# Shaping an antibody interface, one step at a time

The starting design is an antibody Fv modelled against the Orn/Lys/Arg decarboxylase major region from Methylocaldum marinum.

Target: MEDRKRTTEARILSHFPEVRTKVLASPEFAAWLSSLTALDVDGETLYLRGGDMLRDKDQVIFEWARQHGLLTDAAISRAMKAEDE

Starting design: VH: QVQLQESGPGLVKPSETLSLTCTVSGGSISNDKYYWGWIRQPPGKGLEWIGSIHYSGSTYYNPSLKSRVTISVDTSKNQFSLKMNSMTAADTAVYYCARFMTYRYVGDEEYIPVGPVYWGQGTLVTVSS VL: QSALTQPPSVSGAPGQRVAISCTGSSASIGPNSFVHWYQQLPRTAPKLLIYGNSRRRSGVPDRFSGSQSGTSASLVITGLQPEDEADYFCQSFDSSLNALVFGTGTKVTVL

Modelled complex:
Amino acid sequence: MEDRKRTTEARILSHFPEVRTKVLASPEFAAWLSSLTALDVDGETLYLRGGDMLRDKDQVIFEWARQHGLLTDAAISRAMKAEDE
Amino acid sequence: QVQLQESGPGLVKPSETLSLTCTVSGGSISNDKYYWGWIRQPPGKGLEWIGSIHYSGSTYYNPSLKSRVTISVDTSKNQFSLKMNSMTAADTAVYYCARFMTYRYVGDEEYIPVGPVYWGQGTLVTVSS
Amino acid sequence: QSALTQPPSVSGAPGQRVAISCTGSSASIGPNSFVHWYQQLPRTAPKLLIYGNSRRRSGVPDRFSGSQSGTSASLVITGLQPEDEADYFCQSFDSSLNALVFGTGTKVTVL
Repeated sequence: MEDRKRTTEARILSHFPEVRTKVLASPEFAAWLSSLTALDVDGETLYLRGGDMLRDKDQVIFEWARQHGLLTDAAISRAMKAEDE
Repeated sequence: QVQLQESGPGLVKPSETLSLTCTVSGGSISNDKYYWGWIRQPPGKGLEWIGSIHYSGSTYYNPSLKSRVTISVDTSKNQFSLKMNSMTAADTAVYYCARFMTYRYVGDEEYIPVGPVYWGQGTLVTVSS
Repeated sequence: QSALTQPPSVSGAPGQRVAISCTGSSASIGPNSFVHWYQQLPRTAPKLLIYGNSRRRSGVPDRFSGSQSGTSASLVITGLQPEDEADYFCQSFDSSLNALVFGTGTKVTVL
């Protein structure tokens, strides 16, 4: 049986493994991630964002990468078209 | 893949102590992120949380039951246990052991139990004179 | 202990939509309080269906959805299937009781 649908952010990030690697290596990202309130379910950690919104690790990596200029709107648009096909 | 299995007597006399054990397989009880605990369900009725324990010994109890409940862990056997004193007919229920999802506050390494995720199959405990 | 209030039963024909309410207080359901939902098939242990108000556990069909507003939460089943016939319980933390609390339970009947 195939995996459950990945989030849009996980699908976009799969086109940019170098971005994921760079974010995960960042001490600033690690410190920020440690400051978030989290819920641990089924061996997965979910992070509280925007009040009551729970996001997975790929979603917070995507958020960080976008906010810190590691993913451009153009690159995101191209990746979204590729995944939708 | 974690599996939980309750064991213990199905019949307890009034005023005596219930003792149940939960054996965990397919995963280790010694995990910082999880609490382990007990929930009961009287026949045909709703669910009641009894309490939850971290393998380090940190424990949360339902205040309505705390005076007569002890939950403990044996990491060498990958087990945790429930003792409930002074049993009455009102304590007749299916008893479940469970692994709990947890909440971590900002900047805090401590975890707090939030609700059961993996459940044992349950064991009926009848309190009968 | 003190429970979250749910209707005792709801019913629907296959393919229809049913909604289950879960009513608490400011101590048990609110902006900083997560509501979780469990499905209990006959003579089985409950299993987690929805957590964190609206997040589906892996393997739960998209026809199940959860929401929270004010001091209430709701579980909605669309496209009702015969296998959805079960008891459903909501669950949260009640700060006035300092305890994890479950709802009174709702039996869903598929007509």

Residues are numbered sequentially along each chain, without an antibody numbering scheme. Heavy CDR-H3 runs alongside target residues 35–41, making backbone hydrogen bonds to Ala38 and Asp40. Heavy Lys33 pairs with target Asp40, while the light chain covers the target's hydrophobic Leu39, Val41, Leu46 and Leu54.

All structures and binding outcomes here are computational estimates, and none has been measured. Each step alters the template, the best design so far, which changes only when a variant improves on it.

## Step 1: Heavy V106T, light P31K/R55T

Heavy Val106 rests against target Ser35–Thr37, and light Pro31 has no lasting contact. Light Arg55 touches target Leu46, hydrogen-bonds to Leu54's backbone and pairs with Asp56. What follows from two threonines and a lysine?

Result: Predicted binding is about the same, and the template stays. Heavy Thr106 hydrogen-bonds to target Ser35 and Thr37, light Thr55 loses the salt bridge, and light Lys31 stays clear. Gains and losses may cancel.

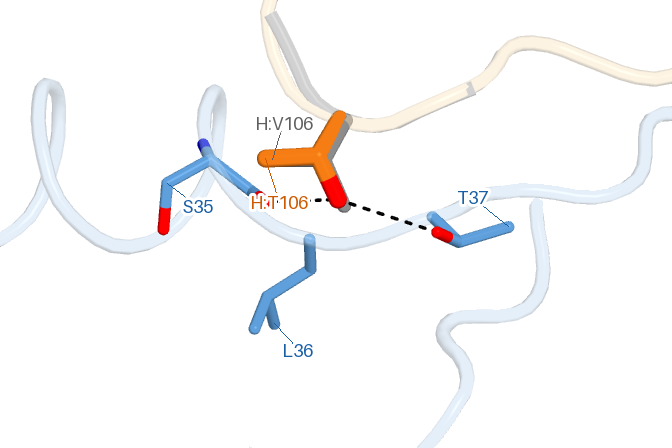
Heavy V106T beside target Ser35, Leu36 and Thr37, with the old side chain gray, the new one orange and target residues blue. These views use one predicted model apiece and draw its polar contacts as dashes; some don't hold up in repeat predictions, and the text doesn't count them.

## Step 2: Heavy V106Q

In CDR-H3, heavy Val106 lies on target Ser35–Thr37 and bonds to Thr37 through its backbone. How does a longer, polar glutamine fare?

Result: The substitution is expected to enhance affinity and enters the template. Gln106 keeps the backbone bond and touches target Leu36. Heavy Arg104 now reaches target Leu33 and Ser34, and heavy Arg99 pairs with target Asp42, so the benefit may come from the loop settling differently.

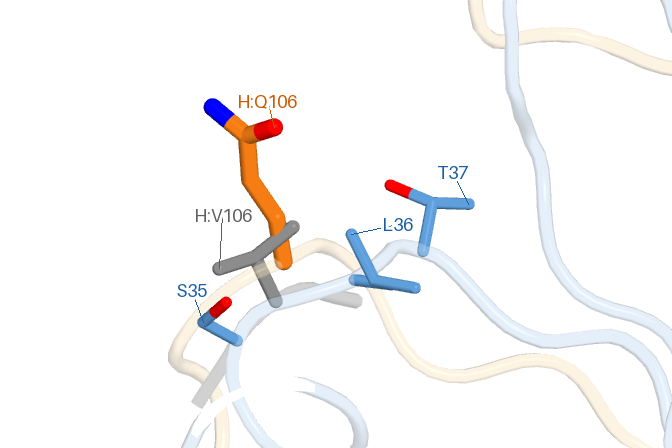
Heavy V106Q with target Ser35, Leu36 and Thr37.

## Step 3: Heavy Y34W, light G52Q

Heavy Tyr34 in CDR-H1 grazes target Asp40, Asp42 and Gly43, while light Gly52 in CDR-L2 skims target Leu39 and Leu54. What does enlarging both do?

Result: Predicted binding is weaker. Heavy Trp34 meets target Asp40 and Val41, and light Gln52 meets both leucines. However, the salt bridges from heavy Lys33 and Arg99 disappear, suggesting that the added bulk displaces useful partners.

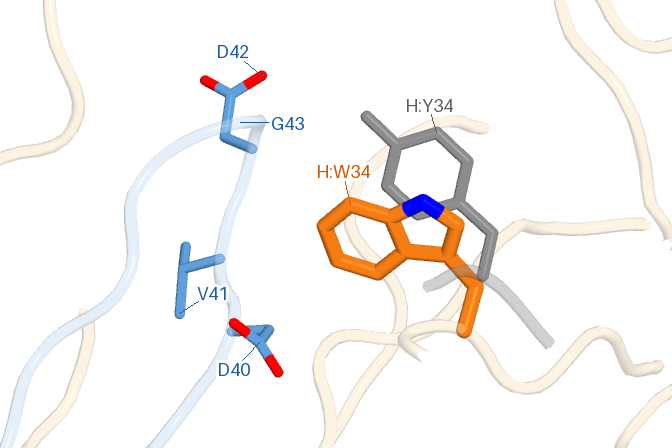
Heavy Y34W with target Asp40, Val41, Asp42 and Gly43.

## Step 4: Light Y51G

Light Tyr51, a framework residue, sits against target Val41 and Leu46. What happens when its side chain goes?

Result: This is expected to reduce affinity sharply, and the complex can no longer be modelled reliably. The ring probably supplies an essential cover for these hydrophobic residues.

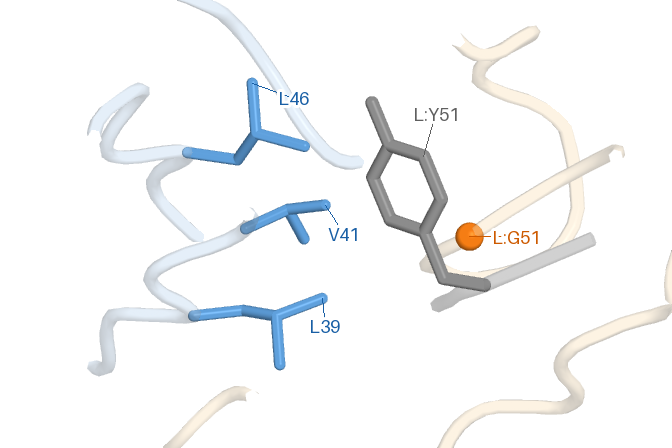
Light Y51G with target Leu39, Val41 and Leu46.

## Step 5: Heavy Y103H/R104K

Heavy Tyr103 leans on target Thr37. Heavy Arg104 touches target Ser34 and bonds to the backbone at Leu33, Leu36 and Ala38. How do two chemically related replacements compare?

Result: The pair weakens predicted binding. His103 still touches target Thr37, and Lys104 bonds to the target backbone at Ser34, Leu36 and Ala38. So much survives that the contacts offer little explanation.

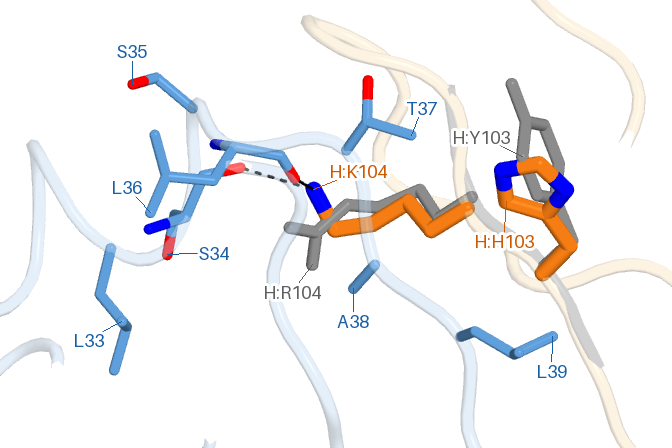
Heavy Y103H/R104K with target Leu33 through Leu39.

## Step 6: Heavy Y105L

Heavy Tyr105 only brushes target Thr37. What does leucine do here?

Result: Predicted affinity falls. Leu105 is equally marginal, but heavy Arg104 loses target Leu33 and Ser34, and heavy Gln106 loses target Leu36. The tyrosine may help position its neighbours.

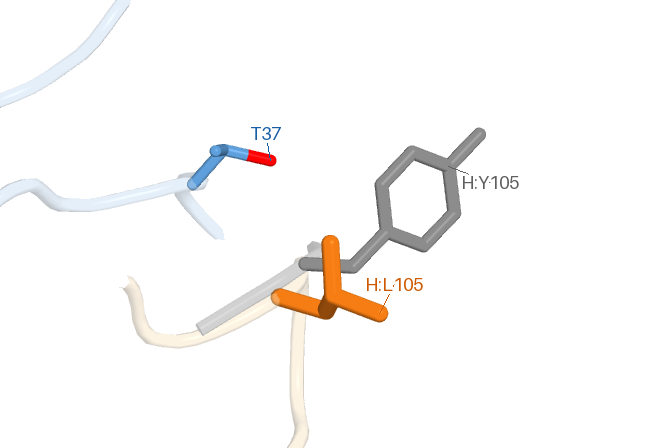
Heavy Y105L with target Thr37.

## Step 7: Heavy K33H, light H36Y/G52I

Heavy Lys33 pairs with target Asp40 and hydrogen-bonds to Thr45. Light His36 and Gly52 graze target Leu39, with Gly52 also near Leu54. What comes of changing all three?

Result: Predicted binding is far weaker, and no dependable arrangement emerges. Lost charge or crowding near target Leu39 could be responsible, but the substitutions cannot be separated.

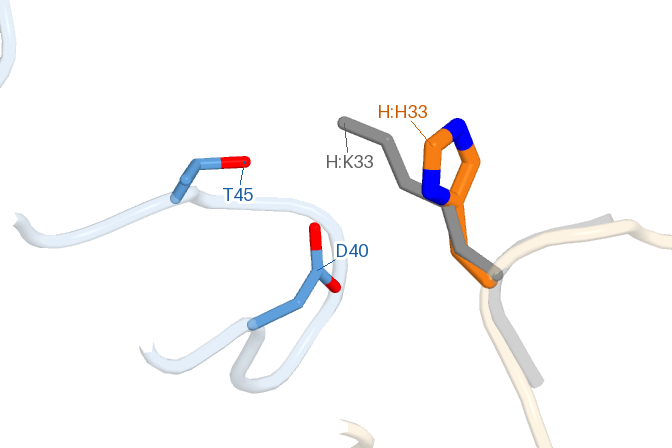
Heavy K33H, laid onto the template's pose, with target Asp40 and Thr45.

## Step 8: Heavy Y111R, light R55W

Heavy Tyr111 in CDR-H3 skims target Ala38 and Thr45. Light Arg55 in CDR-L2 lies on target Leu46 and Leu54, bonding to the latter's backbone. What if one site gains a charge while the other trades its charge for a ring?

Result: Predicted binding is stronger, and both substitutions join the template. Heavy Arg111 forms a salt bridge with target Asp40. Light Trp55 keeps the old contacts and adds target Thr7, Arg55 and Asp56. Charge pairing and broader coverage may both contribute.

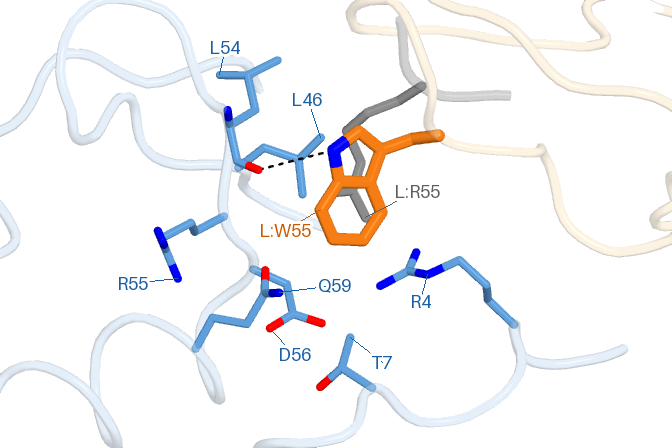
Light R55W with target Arg4, Thr7, Leu46, Leu54, Arg55, Asp56 and Gln59.

## Step 9: Heavy M101G/Q106V, light W55F

Heavy Met101 covers target Leu39 and Val41, heavy Gln106 bonds to target Thr37, and light Trp55 spans the patch around target Leu54. How do three smaller residues fare?

Result: Together they are expected to reduce affinity. Heavy Val106 adds contacts, but heavy Gly101 leaves its hydrophobic partners, and light Phe55 retains only target Leu46 and Leu54. Less buried surface is a plausible cause.

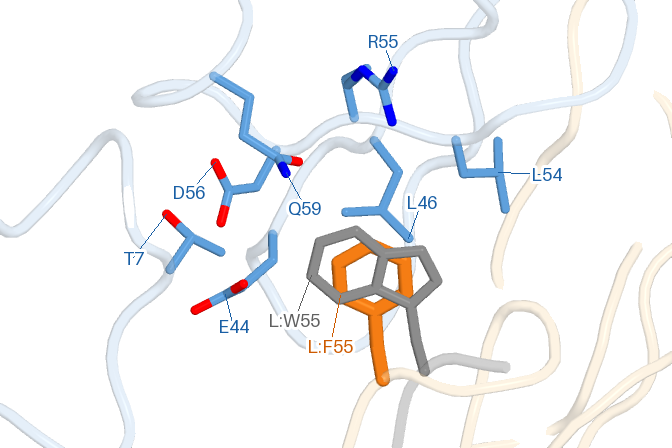
Light W55F with target Thr7, Glu44, Leu46, Leu54, Arg55, Asp56 and Gln59.

## Step 10: Light W55K

Light Trp55 touches target Thr7, Leu46 and Leu54–Asp56. With acidic Asp56 nearby, how does lysine compare?

Result: Predicted binding weakens. Lys55 keeps both target leucines and the backbone bond to Leu54, but loses the other contacts and forms no salt bridge. Breadth seems to matter more here than charge.

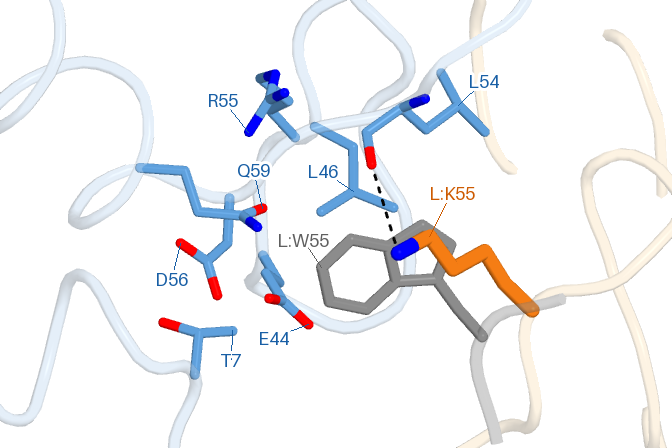
Light W55K with target Thr7, Glu44, Leu46, Leu54, Arg55, Asp56 and Gln59.

## Step 11: Heavy R99Y/Y103N/Q106F

Heavy Arg99 pairs with target Asp42, while heavy Tyr103 and Gln106 both engage target Thr37. What does redistributing the rings along CDR-H3 do?

Result: The combination lowers predicted affinity. Tyr99 hydrogen-bonds to target Asp42 and Phe106 meets target Ser35, but Asn103 makes only faint contact. Heavy Tyr34 also loses its hold on the target, which may contribute.

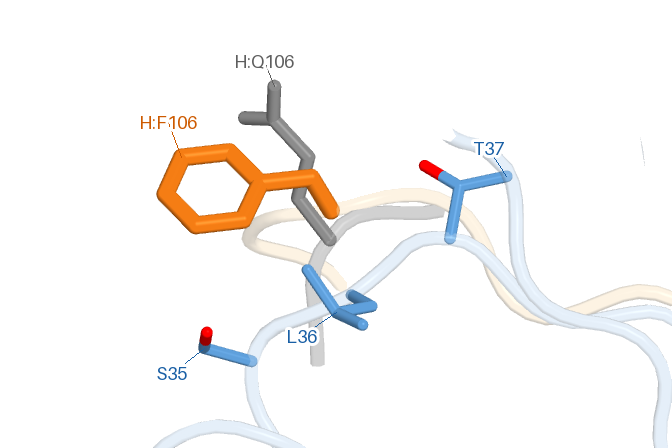
Heavy Q106F with target Ser35, Leu36 and Thr37.

## Step 12: Heavy R104I, light N32R/G52L

Heavy Arg104 bonds to the target backbone at Leu36 and Ala38. Light Asn32 brushes target Leu48, and light Gly52 skims target Leu39 and Leu54. What follows from two hydrophobic residues and a new arginine?

Result: A large drop in affinity is predicted. Heavy Ile104 keeps the Ala38 bond but loses the one to Leu36, and light Arg32 finds no partner. Light Leu52 meets both leucines as heavy Met101 loses target Leu39, possibly through crowding.

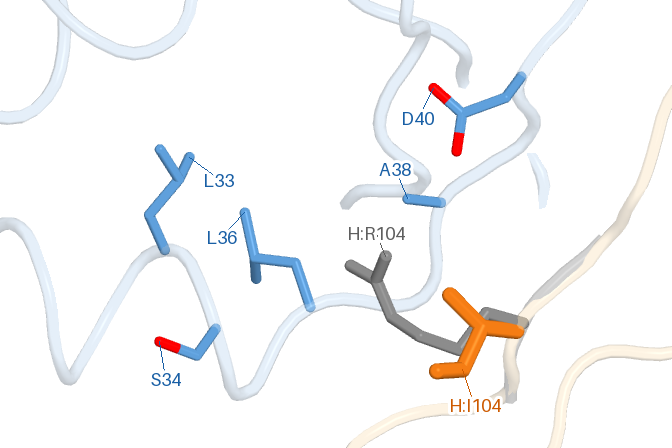
Heavy R104I with target Leu33, Ser34, Leu36, Ala38 and Asp40.

## Step 13: Heavy K33R/R111L, light F34S

Heavy Lys33 and Arg111 both pair with target Asp40, and light Phe34 in CDR-L1 covers target Leu48 and Leu54. How does the interface respond to these three substitutions?

Result: Predicted binding is weaker. Heavy Arg33 preserves its salt bridge, but heavy Leu111 and light Ser34 disengage. Heavy Arg104 turns to target Asp40 while CDR-H3 loses bonds to target Ser35–Thr37, so the cost is probably shared.

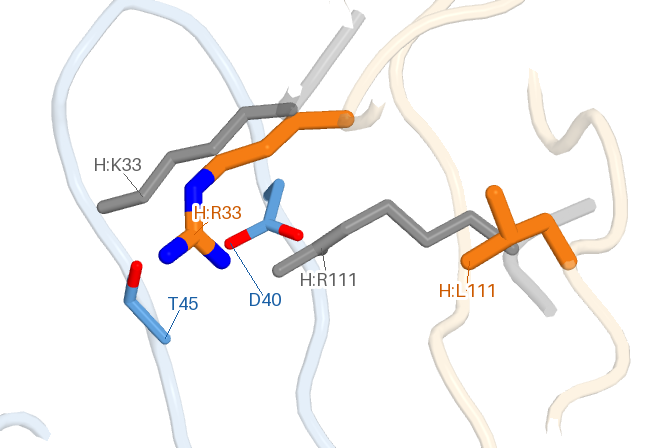
Heavy K33R/R111L with target Asp40 and Thr45.

## Step 14: Heavy D32S/R99N, light N32L

Heavy Asp32 has no lasting contact, heavy Arg99 pairs with target Asp42, and light Asn32 grazes target Leu48. What happens when two charges go and a leucine arrives?

Result: The set is expected to enhance affinity and becomes the template. Heavy Ser32 and Asn99 stay clear of the target, light Leu32 remains marginal, and heavy Tyr34 gains a bond to target Asp42's backbone. The contacts say little about why, although removing heavy Asp32 might ease repulsion from this acidic surface.

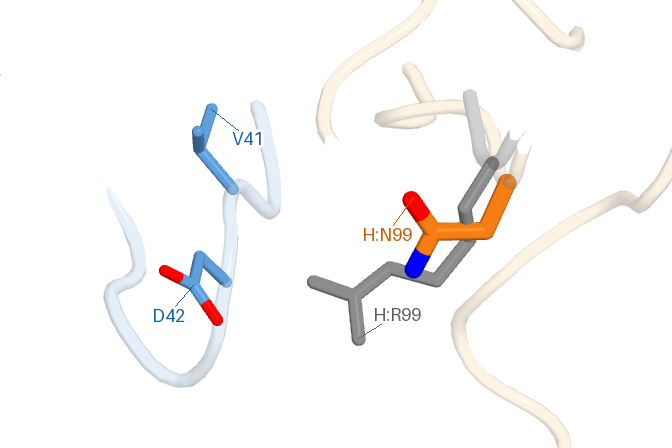
Heavy R99N with target Val41 and Asp42.

## Step 15: Heavy V114W, light R56K

Heavy Val114 in CDR-H3 and light Arg56 in CDR-L2 lightly touch target Leu39 and Arg6, respectively. What do a large ring and a different positive side chain bring?

Result: Predicted binding is much weaker. Heavy Trp114 presses on target Leu39 and light Lys56 grazes target Arg4, while heavy Tyr34 loses target Asp40 and Val41. The ring may be wedging the partners out of position.

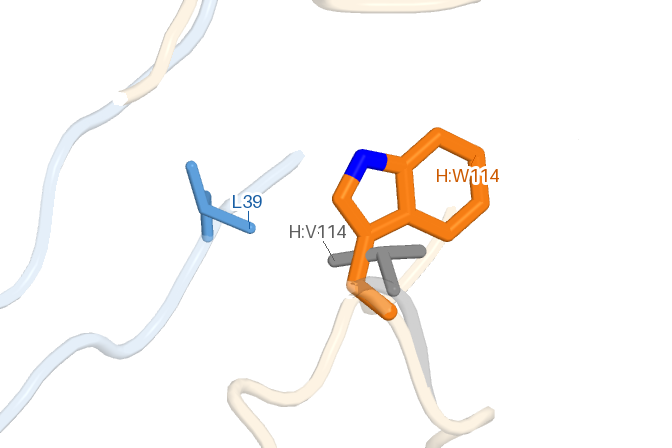
Heavy V114W with target Leu39.

## Step 16: Heavy Q106M, light W55I

Heavy Gln106 bonds to target Thr37 through its backbone. Light Trp55 now spans target Arg6, Thr7, Leu46, Leu54–Asp56 and Gln59. How do two nonpolar, ringless side chains perform?

Result: They are expected to reduce affinity greatly. Heavy Met106 keeps the backbone bond, but light Ile55 touches only target Leu54, and light Tyr51 loses target Glu44 and Leu46. The shrunken light-chain footprint is the likelier cause.

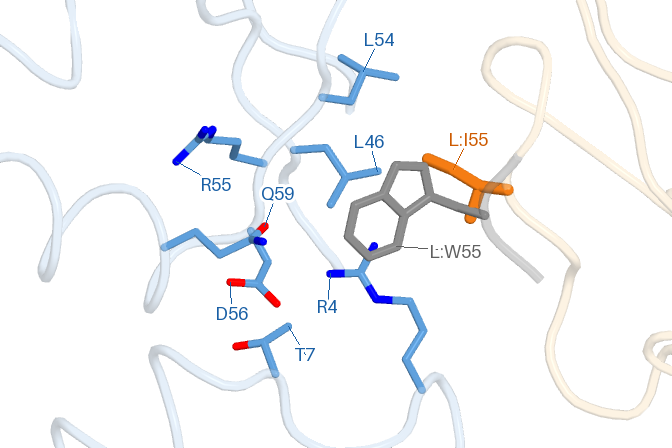
Light W55I with target Arg4, Thr7, Leu46, Leu54, Arg55, Asp56 and Gln59.

## Step 17: Heavy Y105Q, light F34Y/Y51A

Heavy Tyr105 skims target Thr37, and light Phe34 covers target Leu48 and Leu54. Light Tyr51 lies on target Val41 and Leu46 and hydrogen-bonds to Glu44. What comes of altering all three aromatics?

Result: Predicted affinity drops steeply. Heavy Gln105 stays marginal, light Tyr34 loses target Leu48, and light Ala51 scarcely reaches target Val41. Given step 4, losing the light Tyr51 ring probably accounts for much of this.

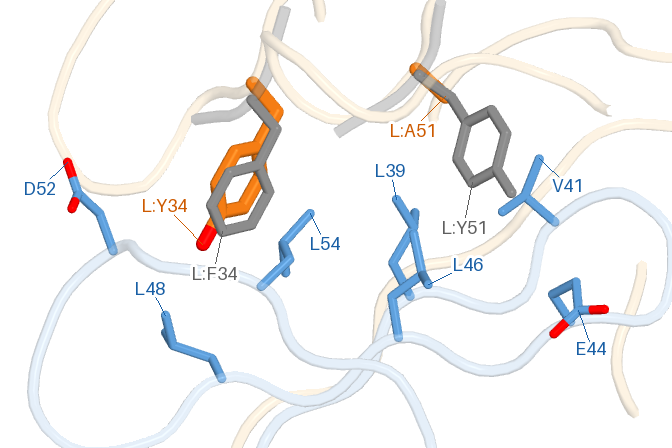
Light F34Y/Y51A with target Leu39, Val41, Glu44, Leu46, Leu48, Asp52 and Leu54.

## Step 18: Heavy Y103G

Heavy Tyr103 rests on target Thr37, between two residues that bond to the target's backbone. What does glycine do here?

Result: Predicted binding is far weaker. Gly103 only brushes target Ala38 and Leu39, and heavy Tyr34 loses target Asp40, Val41 and Gly43. The tyrosine probably steadies the loop as well as covering Thr37.

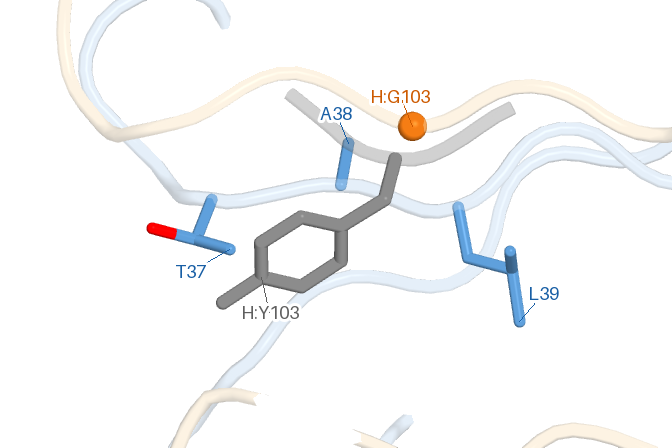
Heavy Y103G with target Thr37, Ala38 and Leu39.

## What the target wants from a binder

The best design comes from step 14 and carries heavy D32S/R99N/V106Q/Y111R and light N32L/R55W. Its predicted binding is far stronger than the starting design's, with moderate confidence in the modelled interface.

Final design: VH: QVQLQESGPGLVKPSETLSLTCTVSGGSISNSKYYWGWIRQPPGKGLEWIGSIHYSGSTYYNPSLKSRVTISVDTSKNQFSLKMNSMTAADTAVYYCANFMTYRYQGDEERIPVGPVYWGQGTLVTVSS VL: QSALTQPPSVSGAPGQRVAISCTGSSASIGPLSFVHWYQQLPRTAPKLLIYGNSWRRSGVPDRFSGSQSGTSASLVITGLQPEDEADYFCQSFDSSLNALVFGTGTKVTVL

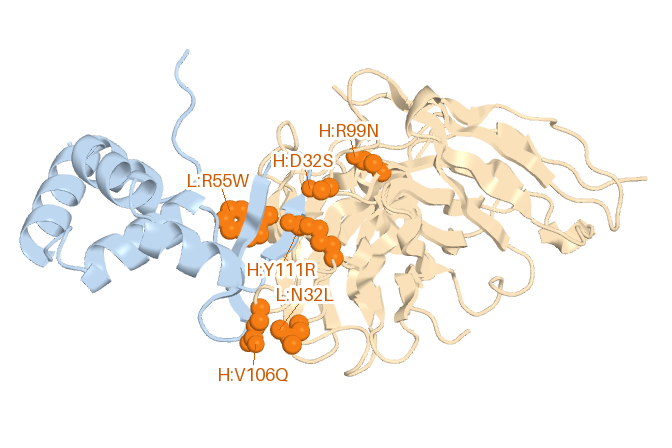
The final complex, with the target pale blue, the binder pale orange and side chains that differ from the start as orange spheres.

The predictions favor a CDR-H3 that hydrogen-bonds along target Ser34–Asp40, largely backbone to backbone, with tyrosine at heavy 103 and 105, arginine at 104 and glutamine at 106. They favor positive partners for target Asp40 at heavy 33 and 111. Target Asp42 is served by heavy Tyr34, heavy Tyr118 and light Arg57, and appears not to need heavy Arg99.

On the hydrophobic face, the predictions favor broad side chains: light Tyr51 over target Val41 and Leu46, and light Trp55 over the patch around target Leu54. Heavy Met101 and light Phe34 complete that cover, though neither is tested alone.

The clearest things to avoid are removing the ring at light 51 or heavy 103 and shrinking light Trp55. Added bulk near target Leu39, at light 52 or heavy 114, also accompanies weaker predicted binding, although always alongside other substitutions.